The target is the YchJ-like middle NTF2-like domain-containing protein from Bacteroidota.

Target sequence: MTKIKCILEVDMKLCYCHSDKPFESCCEVYLSDSAIPVTAEQLMRSRYTAYAVHDVDYIMQTTHPATRKHYDPRSIKAWAESSIWQKLEVIGTRKGSASDTVGFVEFKAYYFDSVQQPQLHHEYSTFKKVDGTWFFVEGRVL

Starting minibinder sequence: QEEERFERRRERILSIIDEHEFDLEEFKQYLKEEGLYSDDGDDDGNSSRAFSLFVKYFFEKTGLKQSELSFDEMPELVSIFFKILEQ

Co-folded model of the target and the binder:
Amino acid sequence: MTKIKCILEVDMKLCYCHSDKPFESCCEVYLSDSAIPVTAEQLMRSRYTAYAVHDVDYIMQTTHPATRKHYDPRSIKAWAESSIWQKLEVIGTRKGSASDTVGFVEFKAYYFDSVQQPQLHHEYSTFKKVDGTWFFVEGRVL
Amino acid sequence: QEEERFERRRERILSIIDEHEFDLEEFKQYLKEEGLYSDDGDDDGNSSRAFSLFVKYFFEKTGLKQSELSFDEMPELVSIFFKILEQ
Repeated sequence: MTKIKCILEVDMKLCYCHSDKPFESCCEVYLSDSAIPVTAEQLMRSRYTAYAVHDVDYIMQTTHPATRKHYDPRSIKAWAESSIWQKLEVIGTRKGSASDTVGFVEFKAYYFDSVQQPQLHHEYSTFKKVDGTWFFVEGRVL
Repeated sequence: QEEERFERRRERILSIIDEHEFDLEEFKQYLKEEGLYSDDGDDDGNSSRAFSLFVKYFFEKTGLKQSELSFDEMPELVSIFFKILEQ
């Protein structure tokens, strides 16, 4: 057995959303369009992961249709790429179950900004379901 | 309604930009010195670096903390500012 073989062994990567699940069985299923989030929390976690991996199309596609036109994908790309996303902590949810049409998620997001300063966002985000699919509506800083 | 909420956020950002009287020519000159701005608008590959410099400039100028803006307000800020620069 060579040292090279041991180095190439594949390790399971935990999800960027800090759910403690493997990425491949957590947010990756949503980003790859293998599944659609059925709760507001699933959508919120997948959008955070999309920021961390710079999946701008996913962020755009999951923004509410009524407001999506106001976002510039170039600006989302610039922000996602200029930050180093460290940690997500979901504090709580209100509604947002599979049977609901509105949902709310409170979370803390930790990242280093474009000038490498640590930042903490504490937000209460609103999500709405349109034709069976969850979309991000807005966030409120706490 | 979602449109009304979006407009209020956009108006808040525009008010902050206007209140602090940003010197667009000074910022354009700064970007040119860093090799990040071209008058023909072809430099999409430099957007992340230009964004980084804008964020530094904006928050230093306003005295705001980045944590006072929500996640969805950050790309709106960037979009508004670069549209102003394109004028």

All structures and binding outcomes described here come from computation, and none has been measured.

Q: The starting design is the first template, meaning the best design so far, on which each variant is built and against which it is judged. In the binder, F6 of helix 1 rests against target H70, and M74 of helix 4 against target W79. What happens with F6W and M74K together?

A: Predicted binding is weaker, and the model cannot place the variant on the target with confidence. Tryptophan may be too bulky beside H70, or a charged lysine may be a poor partner for the W79 ring. The pair does not reveal which matters, and neither mutation is kept.

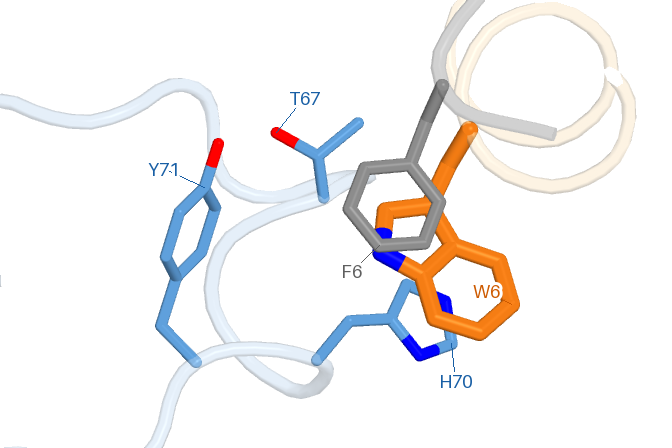
F6W is shown near target T67, H70 and Y71, with the old side chain in gray, the new one in orange and target residues in blue. Here and below, any dashes link polar atoms that lie close in one sampled model; the description keeps to bonds found in a majority of the models.

Q: Binder D72, in the loop before helix 4, touches target F136 and lies near the like charge of target E123. How does D72P fare?

A: It is predicted to be severely damaging, leaving no reliable binding mode. Proline removes the negative charge, but it also restricts the backbone and lacks an amide hydrogen, which this loop may be unable to accommodate. D72 stays.

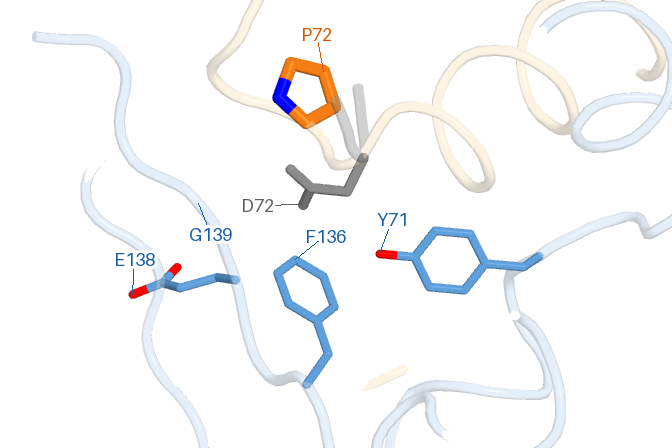
D72P is laid onto the earlier design's pose, beside target Y71, F136, E138 and G139.

Q: R5, in binder helix 1, lies against target E138 and forms a salt bridge with it, while also sitting close to the positive target K128. What does R5I do?

A: Predicted binding is stronger, and this variant becomes the template. I5 still leans on E138, and binder R8 takes up a salt bridge with that glutamate, although binder E2 and E76 lose touch with target V137 and Y71, respectively. Isoleucine probably covers the nonpolar stem of E138 without being repelled by K128, while its neighbor supplies the charge.

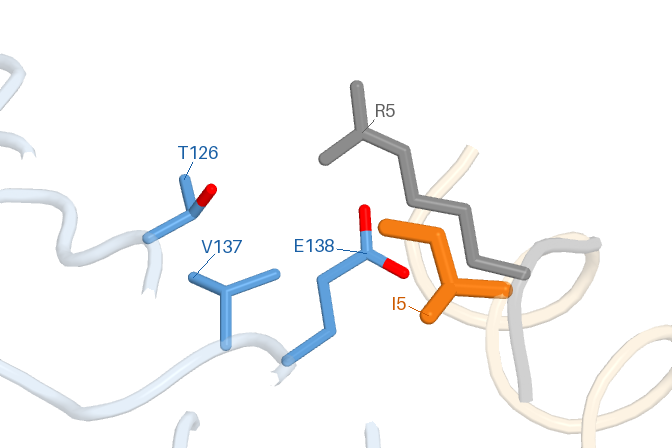
R5I is shown with target T126, V137 and E138.

Q: F51, in binder helix 3, sits against target A78, W79 and S82. What follows from F51I?

A: Predicted binding is essentially unchanged, so the template keeps F51. The smaller isoleucine only grazes A78, and binder S48 loses its hydrogen bond to target E81. Meanwhile, binder E2 reaches target V137 and binder F6 reaches target Y71. These gains may offset the losses, or the ring may contribute less than its contacts suggest.

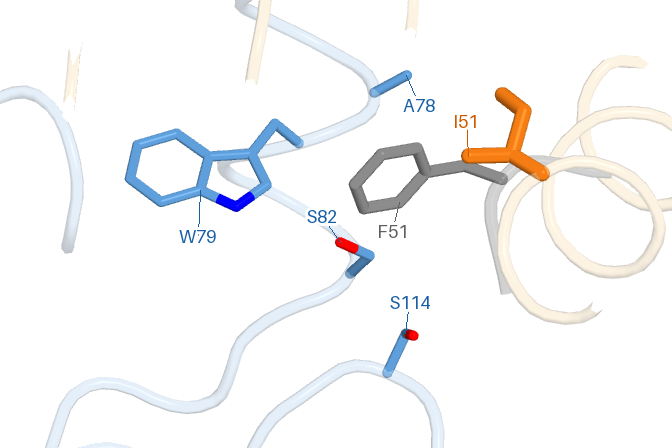
F51I is shown with target A78, W79, S82 and S114.

Q: In binder helix 1, I5 touches target E138 and F6 touches target H70. How does the model respond to I5R with F6K?

A: The variant is far less likely to bind, by the model, and has no dependable placement. I5R restores the starting residue, presumably giving back the earlier gain. Since the starting design does dock with R5, the loss of a defined complex points toward F6K, which replaces a ring beside H70 with a flexible, charged chain. Both mutations are dropped.

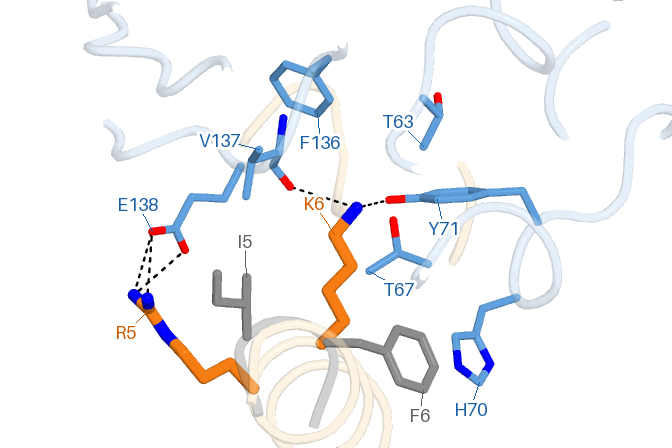
F6K and I5R are shown with target T63, T67, H70, Y71, F136, V137 and E138.

Q: Binder I5 lies on target E138, and binder M74 on target W79. What comes of combining I5K and M74Y?

A: Predicted binding is much weaker, with no convincing complex, and the template stands. Lysine returns a positive charge to the neighborhood of target K128, while tyrosine puts a rigid ring where a pliable methionine meets W79. Either could be responsible.

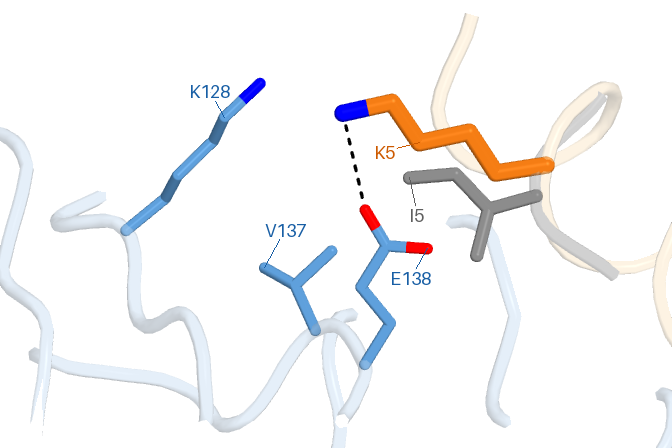
I5K is shown with target K128, V137 and E138.

Q: Binder E3, in helix 1, forms a salt bridge with target K69 and a hydrogen bond with target H70. Binder F71, in the loop, nestles among target Y51, W79, W85, F107, A109 and H121, and has a backbone hydrogen bond to target E123. What is the effect of E3D plus F71Y?

A: The pair is predicted to be highly damaging and is discarded. The model finds no trustworthy arrangement of the chains. Aspartate may be too short to reach the partners of E3, and tyrosine brings a hydroxyl into a largely nonpolar pocket, but this variant cannot separate the two effects.

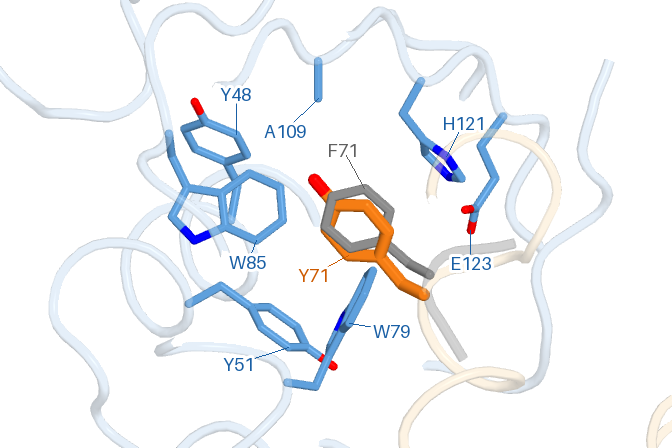
F71Y is shown with target Y48, Y51, W79, W85, A109, H121 and E123.

Q: Binder S70, in the same loop, lies against target G139. How does S70E turn out?

A: Predicted binding falls sharply, and the binder's position becomes uncertain. A close approach to glycine probably leaves little room for a longer side chain, and the new negative charge may be repelled by target E123. S70 is retained.

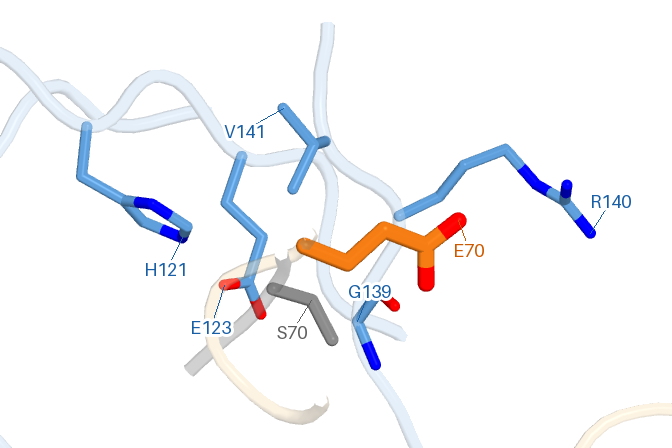
S70E is shown with target H121, E123, G139, R140 and V141.

Q: Binder F71 occupies the pocket lined by target Y51, W79, W85, F107, A109 and H121. What does F71Y do on its own?

A: By the model, this variant is much less likely to bind, and it cannot be docked reliably. The added hydroxyl is thus enough for a large predicted loss, without E3D. The likely reason is that the pocket has neither space for it nor a hydrogen-bond partner to repay the cost of burying it. The template keeps phenylalanine.

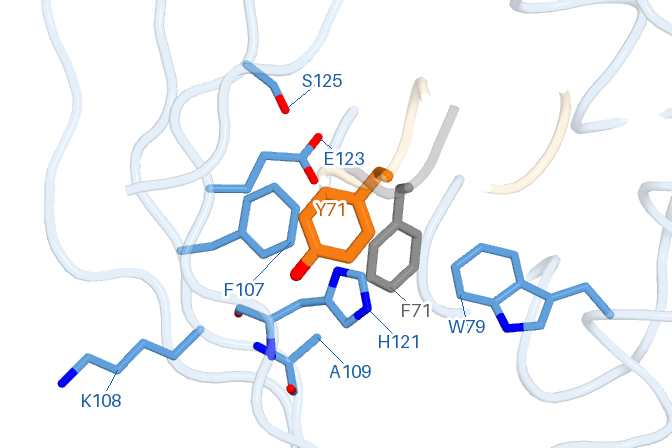
F71Y is laid onto the earlier design's pose, among target W79, F107, K108, A109, H121, E123 and S125.

Q: Binder F51 contacts target A78, W79 and S82, and binder S70 contacts target G139. What happens with F51L and S70N?

A: Together they are predicted to be very damaging, with no well-defined complex, and neither is adopted. Given the results with F51I and S70E, asparagine is the likelier culprit, though it is not tested alone. If so, size matters at position 70 even without a charge.

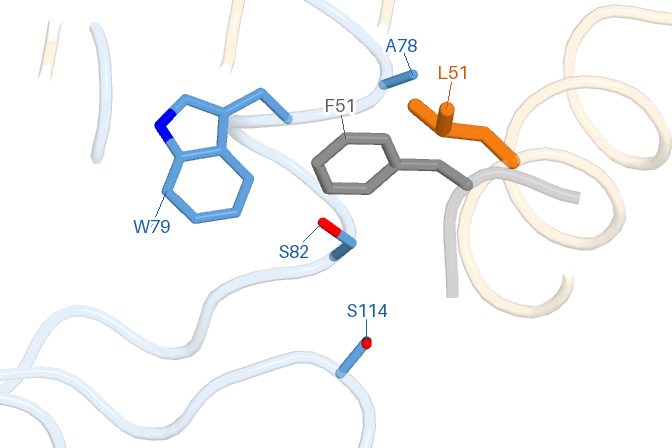
F51L is shown with target A78, W79, S82 and S114.

Q: How does F51P fare, replacing the binder ring that meets target A78, W79 and S82?

A: It is predicted to be tolerated, with no real gain, so F51 remains. Proline just brushes A78. Binder E3 and S48 lose hydrogen bonds to target H70 and E81, and binder F71 slips from target A109. In exchange, binder E60 reaches target V115, while binder Q66 touches target D113 and hydrogen-bonds to the backbone of target S114. With both isoleucine and proline accepted, position 51 appears not to be an anchor.

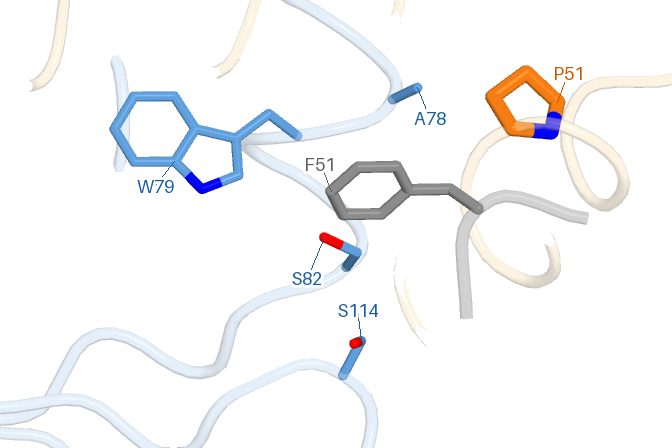
F51P is shown with target A78, W79, S82 and S114.

Q: Binder E2, in helix 1, touches target H64, A66 and T67 and forms a salt bridge with target K128, while binder F71 sits in its aromatic pocket. What results from E2K with F71Y?

A: Predicted binding is far weaker, and no credible docking emerges. Reversing the charge next to K128 could be costly, but F71Y alone already has this effect, so little can be learned about E2K. The template is unchanged.

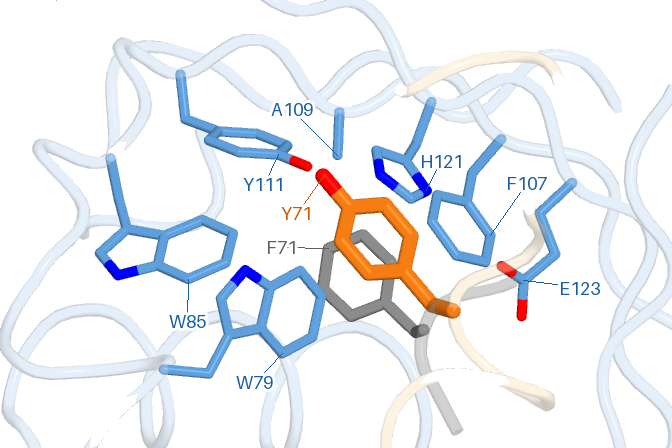
F71Y is laid onto the earlier design's pose, among target W79, W85, F107, A109, Y111, H121 and E123.

Q: In the template, binder D72 touches target Y71 and F136 and remains close to the negative target E123. What does D72N bring?

A: The variant is less likely to bind, by the model, and is set aside. N72 keeps the contact with F136 but not with Y71. Binder R8 also loses its salt bridge to target E138, and binder F71 its contact with target A109. Neither asparagine nor proline benefits from removing the charge, so aspartate may help shape the loop in a way that outweighs any repulsion.

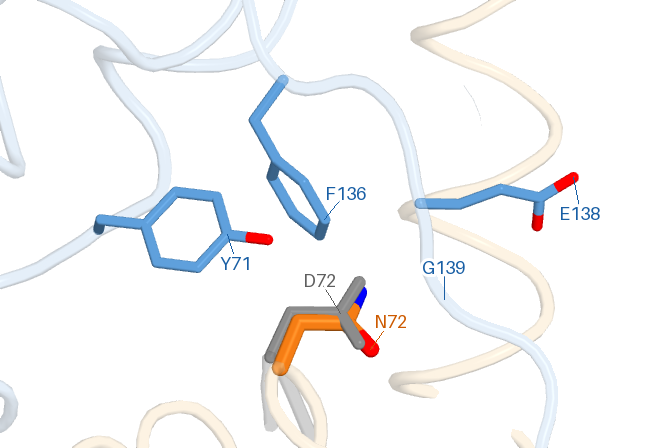
D72N is shown with target Y71, F136, E138 and G139.

Q: Binder F6 rests on target H70, and V78, in binder helix 4, rests on target S75. What happens with F6Y and V78I?

A: The combination is predicted to be advantageous, and both mutations enter the template. Y6 keeps the H70 contact, while I78 reaches target W79 as well as S75. Binder Q66 and D72 pick up contacts with target Q119 and E138, respectively, although the R8 salt bridge and the S48 hydrogen bond disappear. Isoleucine's extra carbon may fill space beside W79, and tyrosine preserves a ring of similar size at H70. The credit cannot be divided between them.

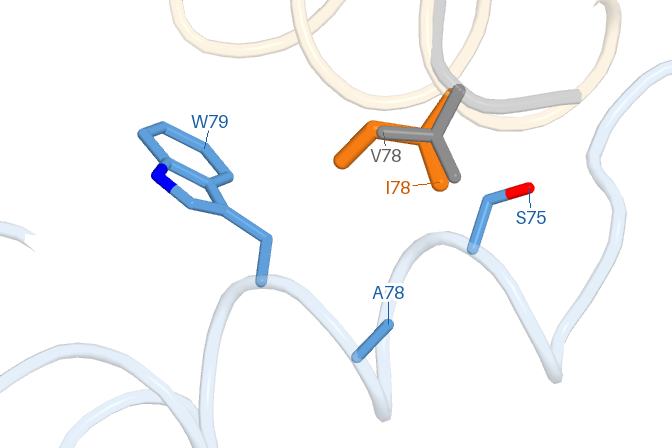
V78I is shown with target S75, A78 and W79.

Q: Binder M74 lies against target W79. How does M74F fare?

A: Predicted binding is much weaker, so methionine stays. F74 still touches W79, but binder Q66 loses its hydrogen bond to that tryptophan and its contact with target Q119, and binder K56 leaves target V115. Binder E2 gains a contact with target A66, and the R8 salt bridge returns. The rigid ring may disturb neighbors that flexible methionine accommodates. The paired variants carrying lysine or tyrosine here are consistent with a need for a chain that is both pliable and nonpolar.

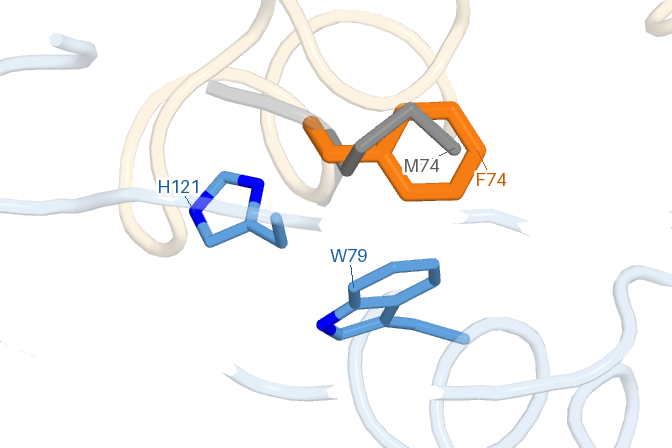
M74F is shown with target W79 and H121.

Q: E76, in binder helix 4, makes only glancing contact with target H70. What is the effect of E76Y?

A: The model finds the variant about as likely to bind as the template, and it is not adopted. Y76 has no lasting contact with the target. Binder R8 bridges to target E138 and binder R9 hydrogen-bonds to the backbone of target G139. However, binder K56 leaves target V115, and binder L69 loses its backbone hydrogen bond to target H121. Simply removing the charge here seems to achieve little.

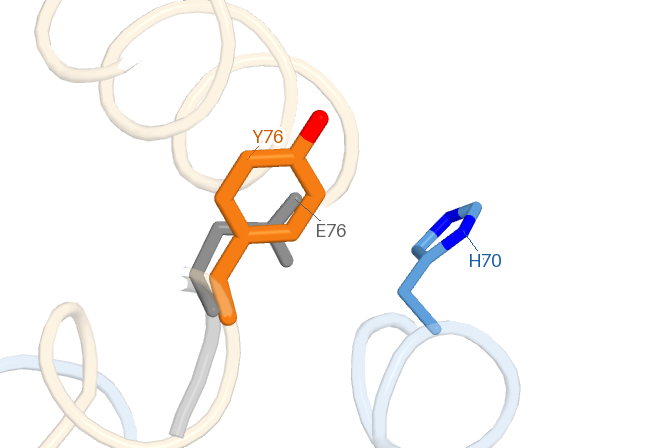
E76Y is shown with target H70.

Q: What about E76I, at the same binder position on the fringe of target H70?

A: Predicted binding is stronger, and the mutation joins the template. I76 settles against target Y71. Binder Y6 now touches that ring too and hydrogen-bonds to the backbone of target H70. Binder E3 trades its H70 hydrogen bond for contact with target A66, and binder D72 gives up a side contact with Y71. A compact, branched hydrophobe apparently fits beside this ring better than either glutamate or the larger tyrosine.

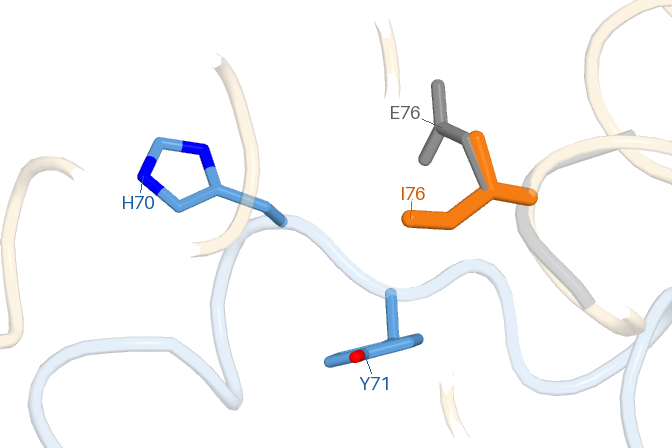
E76I is shown with target H70 and Y71.

Q: Binder E68, in the loop, only skims target V141. What does E68Q change?

A: Predicted binding holds steady, and the template keeps E68. Glutamine makes the same faint contact, and nothing else shifts at the interface. The charge at this peripheral position seems to matter little.

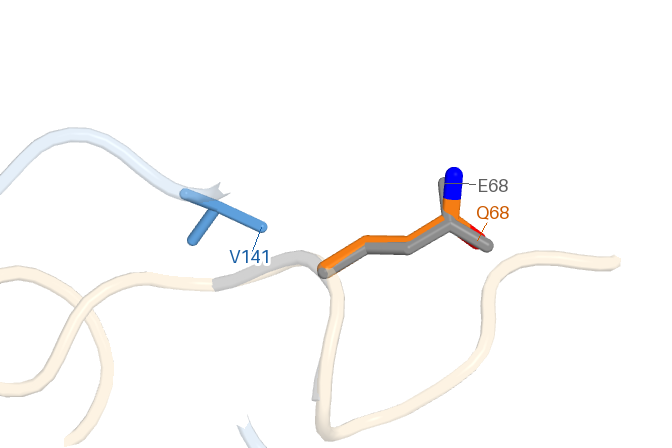
E68Q is shown with target V141.

Q: S52, in binder helix 3, lightly touches target S114 and V115. How does S52V turn out?

A: It is predicted to be tolerated without improving the design, and it is not carried forward. Valine makes firmer contact with S114, while binder L69 loses its backbone hydrogen bond to target H121. The changes may cancel, or this edge of the interface may contribute little.

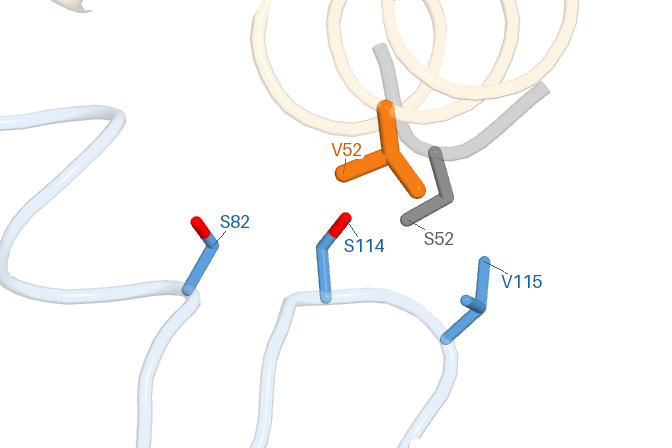
S52V is shown with target S82, S114 and V115.

The best design overall carries R5I, F6Y, E76I and V78I. Its predicted binding is much stronger than that of the starting design, and its interface is modelled with confidence.

Final sequence: QEEEIYERRRERILSIIDEHEFDLEEFKQYLKEEGLYSDDGDDDGNSSRAFSLFVKYFFEKTGLKQSELSFDEMPILISIFFKILEQ

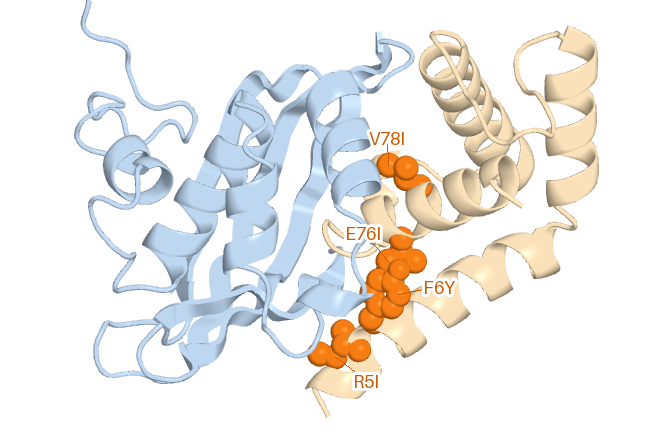
The whole final complex is shown with the target in pale blue, the binder in pale orange and the side chains that differ from the start as orange spheres.

Against this target, the predictions favor a binder anchored by its loop. Phenylalanine at binder position 71 fills the pocket formed by target Y51, W79, W85, F107, A109 and H121, flanked by a small serine at 70 and an aspartate at 72. The backbones of binder S67, L69 and F71 hydrogen-bond to target Q119, H121 and E123, respectively.

Around the loop, the model prefers aliphatic side chains in helix 4: methionine at 74 against target W79, isoleucine at 76 against target Y71, and isoleucine at 78 against target S75 and W79. In helix 1 it favors isoleucine at 5, with R8 and R9 pairing with target E138 and E2 pairing with target K128. A phenylalanine or tyrosine ring suits position 6, beside target H70, though the evidence for Y6 and I78 comes only from their combination.

Binder positions 51, 52 and 68 accept some change with no predicted gain. The predictions argue against a hydroxyl on the ring at 71, a larger residue at 70, proline or asparagine at 72, an aromatic ring at 74, and positive charge at 5 or 6.